The surface covered by the binder ran across a short N-terminal strand and two helices of a type II toxin-antitoxin system RelE/ParE family toxin from Planctomycetales. The binder was a 118-residue nanobody (VHH).

Target sequence: MSRRVSLTDRARRQLDDAAEWWSKNRSAEQAERWADLFTQAILDLGESAQRQPRARESKSLPIELRELLFGLGKKPSHRALFAIRPDQVVVYAIRHVSQSDVGIDDL

Starting nanobody: QVQLQESGGGLVQAGGSLRLSCAASGTDVSLYYMGWYRQAPGKERELVAGIKLSGSTNYADSVKSRFTISRDNAKNTVYLQMNSLKPEDTAVYYCAAGPPVRRRPSYWGQGTQVTVSS

Predicted structure:
């Protein structure tokens, strides 16, 4: 069963920021590849969200938070943190894997 | 299989206004940089207005303060409000979508004609 995938305003800003960091610090071509492929992986959550693992933060939060891990290389560089609603998947945050745990104020 | 469909073009007198719409299907407009481009006869296609995922906007100098880009995520639609139109604004207007770094659009609409008569 497929669901619409949406991002909160915060998650959109975080995706913009990450893409801009790649462009400035690596190359425009890598930034474009990273952004295209990560966007595709996020959209695929419409089909795959229920198969993604719970985020480590989920036990400390009032919602069931799951994570999608993504990277261009062998190790993931970023995580998309999302919840499943009856009619959609909502992505609340996009974080580098090294960032600290999200709390309710980060969502 | 992203599809973009423009509407709202037409003939208008100088000083008038038009609102262009770009309805998207096969994707969510909030996941892309969305932009309006235009191409006049014999000229290259140029960026008119863009909107980032964050909602931040940018405009060509020639349209700044007269045109406004906006996005309605619930309707999966991007708009271009064009005020104080000039004959120089006559062109085919294209909606485009691309990755957040805005190097090149990945997807284009078919275009809608805007003609501004003096």
């Amino acid at each position: 069963m497929s669901r619409r995938v949406s991002l909160t305003d915060r998650a959109r800003r975080q995706l913009d920021d990450a893409a801009e960091w790649w462009s400035k610090n690596r190359s425009a071509e890598q930034a474009e590849r990273w952004a295209d492929l990560f966007t595709q992986a996020i959209l695929d959550l419409g089909e795959s969200a229920q198969r993604q693992p719970r985020a480590r933060e989920s036990k400390s939060l009032p919602i069931e938070l799951r994570e999608l891990l993504f990277g261009l290389g062998k190790k993931p560089s970023h995580r998309a943190l999302f919840a499943i609603r009856p009619d959609q998947v909502v992505v609340y945050a996009i974080r580098h894997v090294s960032q600290s745990d999200v709390g309710i104020d980060d969502l | 299989q992203v599809q973009l469909q423009e509407s709202g073009g037409g003939l208008v007198q100088a000083g008038g206004s038009l609102r262009l719409s770009c309805a998207a299907s096969g994707t969510d407009v909030s996941l892309y940089y969305m932009g309006w481009y235009r191409q006049a006869p014999g000229k290259e296609r140029e960026l008119v207005a863009g909107i980032k995922l964050s909602g931040s906007t940018n405009y060509a100098d020639s349209v700044k303060s007269r045109f406004t880009i906006s996005r309605d995520n619930a309707k999966n639609t991007v708009y271009l409000q064009m005020n104080s139109l000039k004959p120089e604004d006559t062109a085919v207007y294209y909606c485009a979508a691309g990755p957040p770094v805005r190097r090149r659009p990945s997807y284009w609409g078919q275009g809608t004609q805007v003609t501004v008569s003096s």

All structures and binding changes here were computed, not observed in an experiment. Numbering runs sequentially along each chain rather than by an antibody scheme. Every replacement was made in the nanobody, and each variant was built on the baseline, meaning the best design up to that point.

## Variant 1: positions 53 and 100

With serine in place of Leu53 and histidine in place of Pro100, the binder's hold was predicted to loosen. CDR2 gave up a hydrophobic side chain and CDR3 a backbone-restraining proline. Neither this variant nor the starting nanobody could be placed reliably on the target, so contacts could not explain the loss.

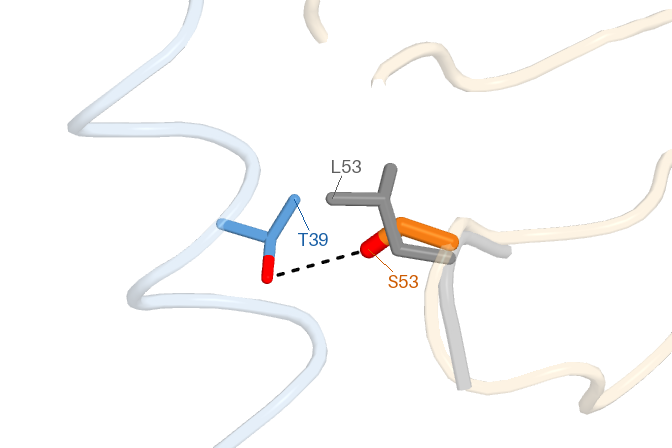
Serine in place of Leu53 near target Thr39, with the old binder laid onto the new pose; in close-ups the old side chain is gray, the new one orange and target residues blue. The close-ups each come from a single predicted structure, whose polar contacts are dashed; the text follows the consensus of the predictions, so the two can differ.

## Variant 2: positions 54, 100 and 101

The computed binding change for glycine in place of both Ser54 and Pro100, plus leucine in place of Val101, was a decrease. Two glycines may have made the loops too flexible, but there was no dependable pose to check that against.

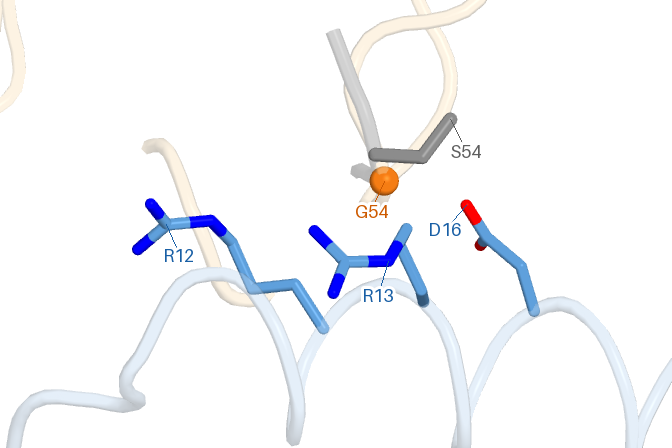
Glycine in place of Ser54, with target Arg12, Arg13 and Asp16.

## Variant 3: positions 28, 53 and 104

When the binder took on threonine in place of Asp28, tryptophan in place of Leu53 and tyrosine in place of Arg104, the predicted result was a loss of binding. Aromatic side chains often anchor interfaces, yet the binding mode stayed unresolved with these two.

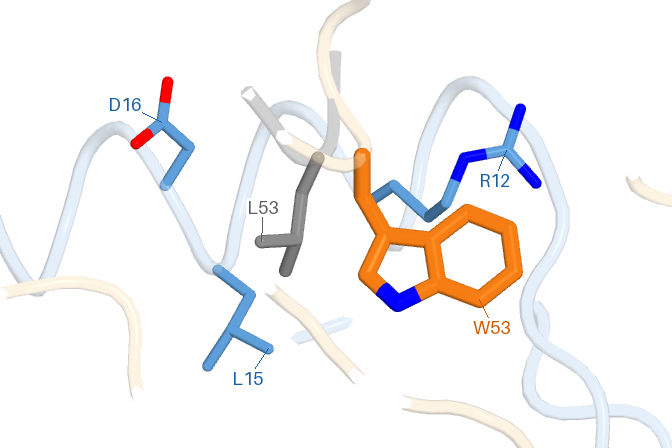
Tryptophan in place of Leu53, with target Arg12, Leu15 and Asp16.

## Variant 4: positions 31, 54 and 100

Relative to the baseline, tyrosine in place of Leu31, valine in place of Ser54 and isoleucine in place of Pro100 weakened the modelled association. All three CDRs gained bulk without settling into a credible pose, leaving the cause open.

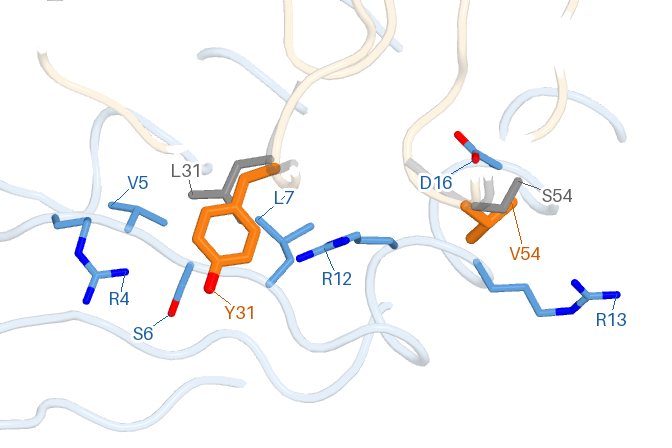
Tyrosine in place of Leu31 and valine in place of Ser54 near target Leu7, Arg12 and Arg13, with the old binder overlaid on the new pose.

## Variant 5: positions 32 and 54

The variant with serine in place of Tyr32 and asparagine in place of Ser54 was expected to lose affinity. It removed an aromatic ring from CDR1 and enlarged a polar side chain in CDR2, but its placement was too uncertain to interpret.

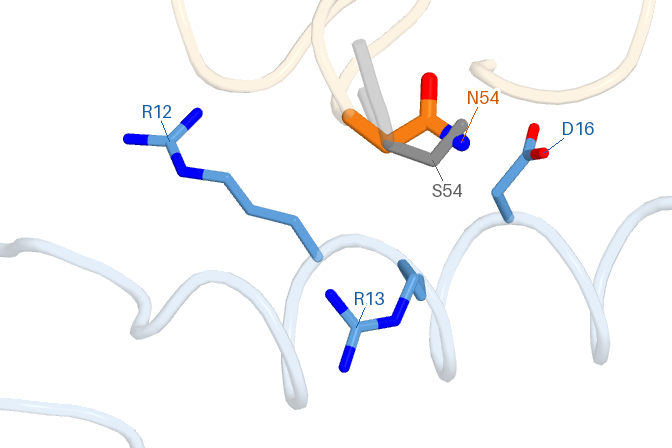
Asparagine in place of Ser54, with target Arg12, Arg13 and Asp16.

## Variant 6: positions 32, 53 and 104

With threonine in place of Tyr32, glutamine in place of Leu53 and aspartate in place of Arg104, the predicted hold loosened. These replacements shed hydrophobic surface and reversed a CDR3 charge, again without trustworthy contacts. The starting nanobody remained the baseline.

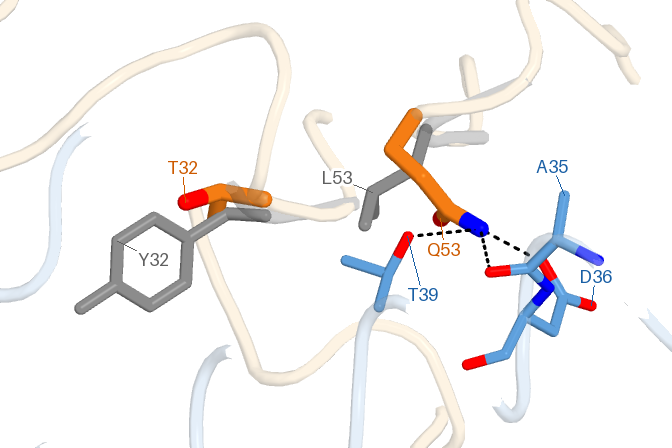
Glutamine in place of Leu53 and threonine in place of Tyr32 near target Ala35, Asp36 and Thr39, with the old binder overlaid on the new pose.

## Variant 7: positions 30, 101 and 106

For aspartate in place of Ser30, tyrosine in place of Val101 and leucine in place of Ser106, the computed change in binding was a large increase. A well-defined pose emerged, with Tyr101 of CDR3 lying against target Ala19, Glu20, Ser23 and Ala31. Asp30 only grazed target Val5, Ser6 and Arg12, and Leu106 made no lasting contact.

Small target residues such as alanine and serine can leave room for a broad ring, which made tyrosine a plausible contributor, though its effect was not isolated. All three replacements were carried forward.

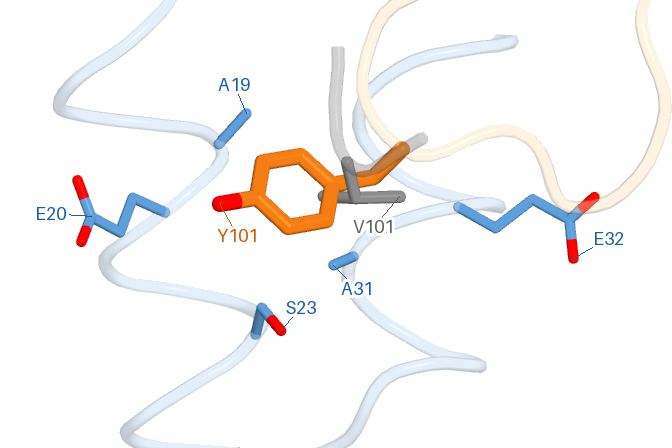
Tyrosine in place of Val101, with target Ala19, Glu20, Ser23, Ala31 and Glu32.

## Variant 8: positions 52 and 101

Giving the binder arginine in place of Lys52 and phenylalanine in place of Tyr101 resulted in a large predicted loss of binding. Lys52 had only brushed target Asp16, while Tyr101 had covered the patch around target Ala19. The variant no longer had a reliable pose. Either the missing tyrosine hydroxyl or arginine's bulkier charged group could have been responsible.

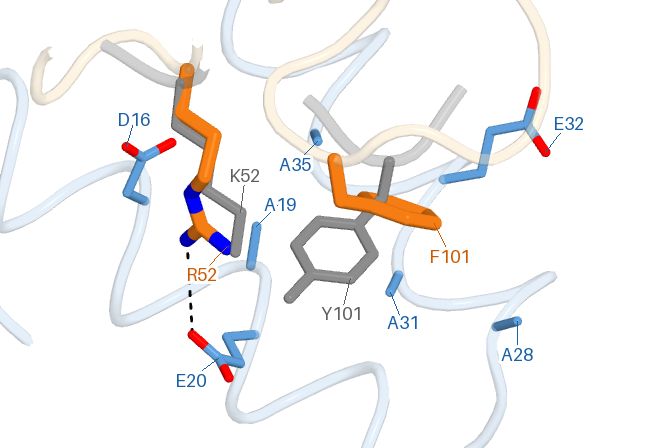
Phenylalanine in place of Tyr101 and arginine in place of Lys52, with target residues including Asp16, Ala19 and Glu20.

## Variant 9: positions 31, 101 and 102

Compared with the baseline, aspartate in place of Leu31, phenylalanine in place of Tyr101 and lysine in place of Arg102 greatly weakened the modelled association. The pose became uncertain too. Leu31 had nestled against target Leu7, Ile42 and Leu43, a hydrophobic cluster where burying a carboxylate would probably be costly. Arg102 had rested on target Glu32 and formed a salt bridge with target Asp36. Lysine kept the charge but lacked arginine's flat guanidinium group.

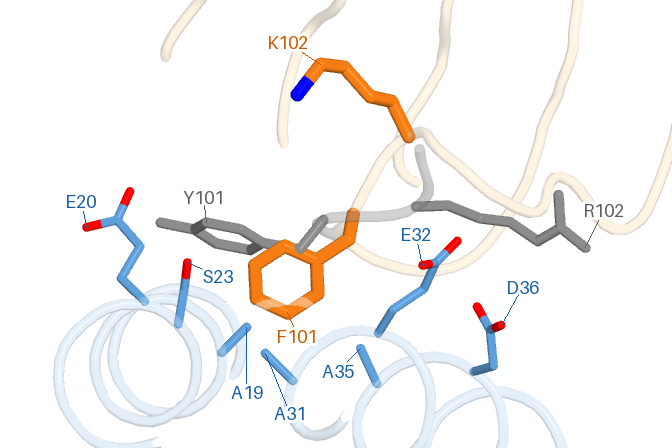
Phenylalanine in place of Tyr101 and lysine in place of Arg102, with target residues including Ala19, Glu32 and Asp36.

## Variant 10: positions 30, 31 and 54

The variant carrying glutamate in place of Asp30, tyrosine in place of Leu31 and glycine in place of Ser54 was predicted to lose a great deal of affinity. It could not be positioned with confidence. Ser54 had leaned on target Arg13 and hydrogen-bonded to target Asp16 through both backbone and side chain, and glycine had no hydroxyl to offer. Tyrosine may also have crowded the hydrophobic cluster, while glutamate lengthened a side chain that had made only light contact.

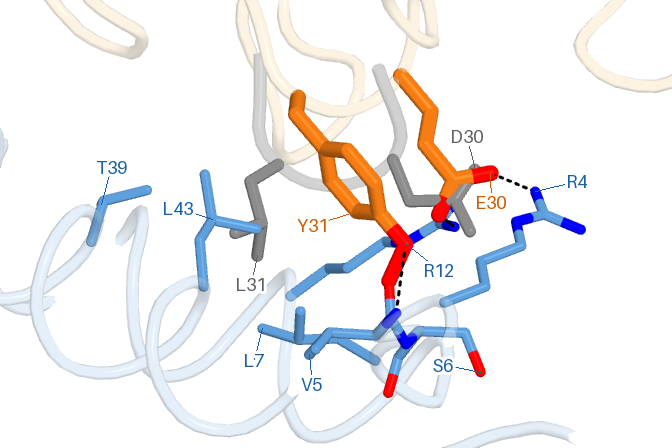
Tyrosine in place of Leu31 and glutamate in place of Asp30, with target residues including Arg4, Leu7, Arg12 and Leu43.

## Variant 11: positions 29 and 54

With isoleucine in place of both Val29 and Ser54, the binder's hold was predicted to tighten greatly. Ile54 gave up serine's hydrogen bonds to target Asp16 and lay against target Arg12 and Arg13, perhaps using the aliphatic stems of those arginines. Position 29 had no persistent target contact before or after, so any contribution was presumably through the shape of CDR1.

That loop did gain contacts: Asp28 settled against target Arg4 and Val5, and Asp30 against target Ser6. Meanwhile, Leu53 lost its backbone hydrogen bond to target Asp16, and Pro100 its contact with target Ala35. Losing hydrogen bonds evidently did not rule out a better prediction. Both isoleucines joined the baseline.

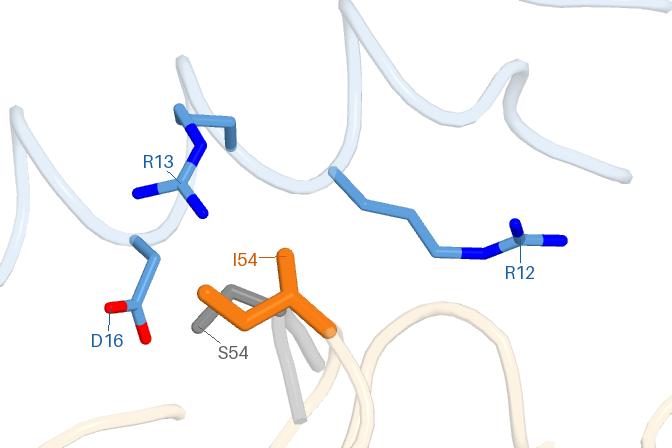
Isoleucine in place of Ser54, with target Arg12, Arg13 and Asp16.

## Variant 12: positions 30, 33 and 106

The predicted binding change for glutamine in place of Asp30, threonine in place of Tyr33 and phenylalanine in place of Leu106 was a decrease. In the baseline, Asp30 formed salt bridges with target Arg4 and Arg12 and a hydrogen bond to the backbone of target Leu7. The variant bound in a different pose, with neutral Gln30 touching target Arg12 and Leu15 and hydrogen-bonding to the target's Arg12 backbone and Asp16.

Thr33 lost the packing and hydrogen bond that tyrosine had made with target Asp16, and Phe106 lost leucine's faint contact with target Asp36. The new glutamine contacts apparently did not compensate.

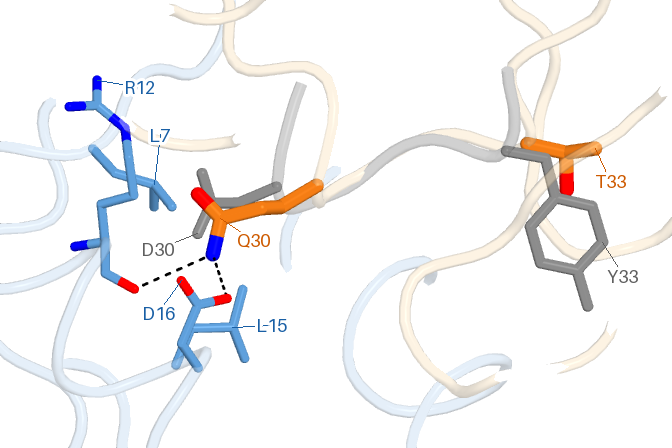
Glutamine in place of Asp30 and threonine in place of Tyr33 near target Leu7, Arg12, Leu15 and Asp16, with the old binder overlaid on the new pose.

## Variant 13: positions 31 and 106

When the binder took on phenylalanine in place of Leu31 and threonine in place of Leu106, the computed result was a large loss of binding. Phe31 kept leucine's contacts with target Leu7, Ile42 and Leu43, but exchanged target Leu15 and Thr39 for Val5 and Ser6 on the strand.

Nearby, the binder's Asp28 gained a salt bridge to target Arg4, yet lost its packing on that residue and on target Val5, along with its hydrogen bond to the Val5 backbone. The larger ring may have disturbed the seating of CDR1, although Thr106, which had no stable contact, could not be excluded.

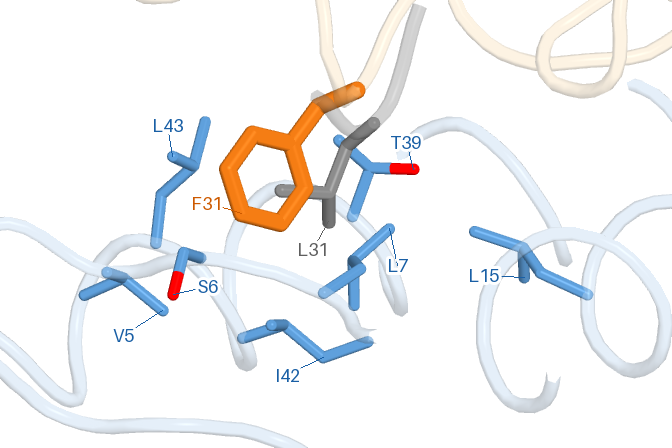
Phenylalanine in place of Leu31, with target residues including Val5, Leu7, Leu15 and Leu43.

## Variant 14: positions 99 and 107

Relative to the baseline, glycine in place of Pro99 and arginine in place of Tyr107 sharply weakened the predicted association. No convincing pose remained. Pro99 had sat against target Ala35, Asp36 and Thr39, whereas Tyr107 only skimmed target Gln40. Losing proline's contact surface and rigidity together was a plausible explanation, but the replacements were not tried separately.

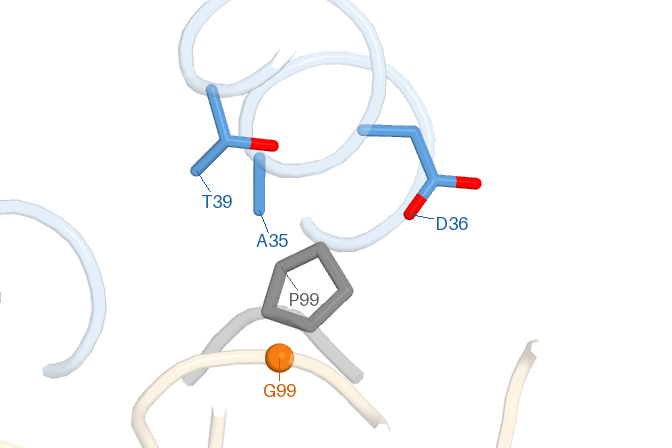
Glycine in place of Pro99 near target Ala35, Asp36 and Thr39, with the variant overlaid on the earlier design's pose.

## Variant 15: positions 101 and 106

The variant with asparagine in place of Tyr101 and tyrosine in place of Leu106 was expected to suffer a large drop in affinity. The pose changed, and Asn101 kept none of the ring's packing on target Ala19, Glu20 and Ser23. Position 106 merely traded a glancing contact with target Asp36 for one with target Gln40. This suggested that polarity alone was insufficient at position 101.

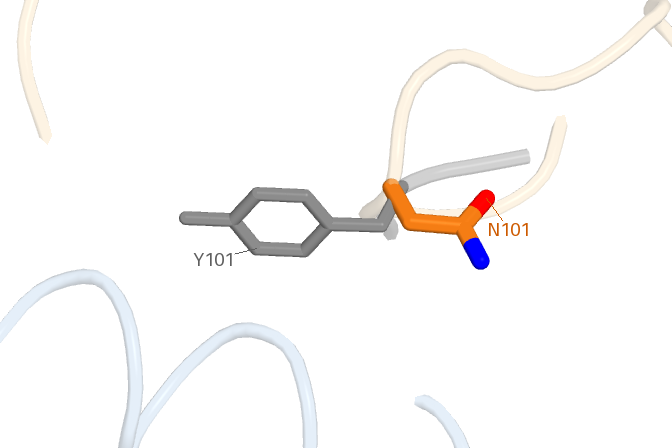
Asparagine in place of Tyr101, with the old binder overlaid on the new pose and no target residue close enough to draw.

## Variant 16: positions 31 and 101

With valine in place of Leu31 and histidine in place of Tyr101, the modelled hold tightened. Val31 no longer reached target Ile42 but still touched target Leu7, Leu15, Thr39 and Leu43. His101 kept a ring against target Ala19 and Glu20, lost contact with target Ser23 and added a hydrogen bond to target Asp16. Both smaller side chains seemed to preserve the useful chemistry, and either could have produced the gain. Both were kept.

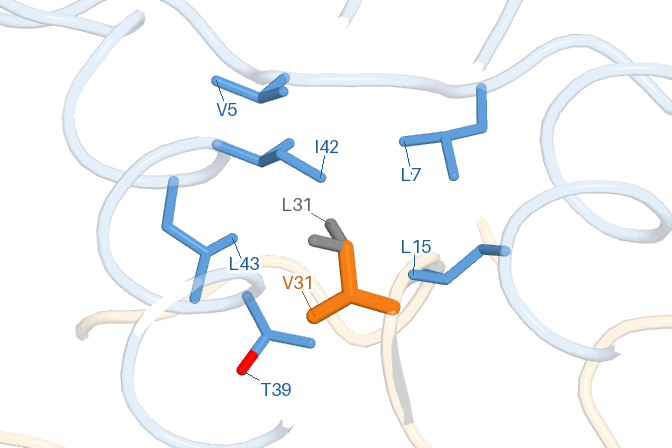
Valine in place of Leu31, with target residues including Leu7, Leu15, Thr39 and Leu43.

## What the predictions favored

Variant 16 was the best overall, with a confidently modelled interface and far stronger predicted binding than the start. It carried Ile29, Asp30, Val31, Ile54, His101 and Leu106.

Final nanobody: QVQLQESGGGLVQAGGSLRLSCAASGTDIDVYYMGWYRQAPGKERELVAGIKLIGSTNYADSVKSRFTISRDNAKNTVYLQMNSLKPEDTAVYYCAAGPPHRRRPLYWGQGTQVTVSS

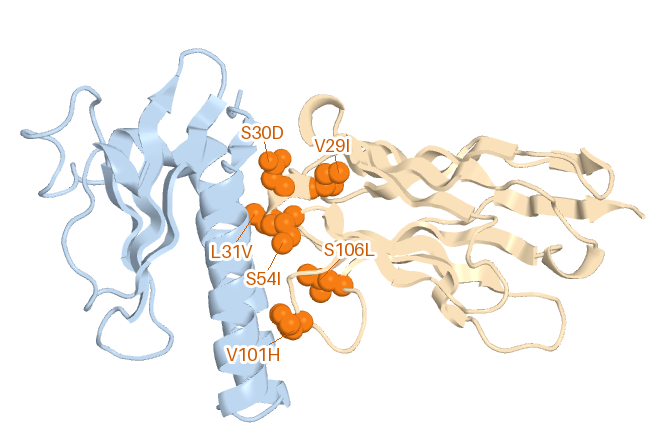
The whole final complex, with the target pale blue, the binder pale orange and side chains that differ from the start as orange spheres.

Because replacements always came in groups, each positional preference remained an inference. In CDR1, the predictions favored Asp28 against the target strand, Asp30 pairing with target Arg4 and Arg12, and Tyr33 bonding to target Asp16. Position 31 suited a modest aliphatic side chain, valine or leucine, facing the target's hydrophobic cluster. In CDR2, they favored hydrophobic Leu53 and Ile54 around target Arg12, while framework Asn73 added a backbone hydrogen bond to target Arg4.

In CDR3, the favored arrangement had Pro99 and Pro100 against the helices and a ring capable of hydrogen bonding, histidine or tyrosine, at 101. Arg102 and Arg103 supplied salt bridges to target Asp36 and Glu32, respectively. The predictions argued against aromatic or acidic residues at 31, longer side chains at 30, glycine at 54, 99 or 100, and a side chain at 101 lacking either the ring or the polar group.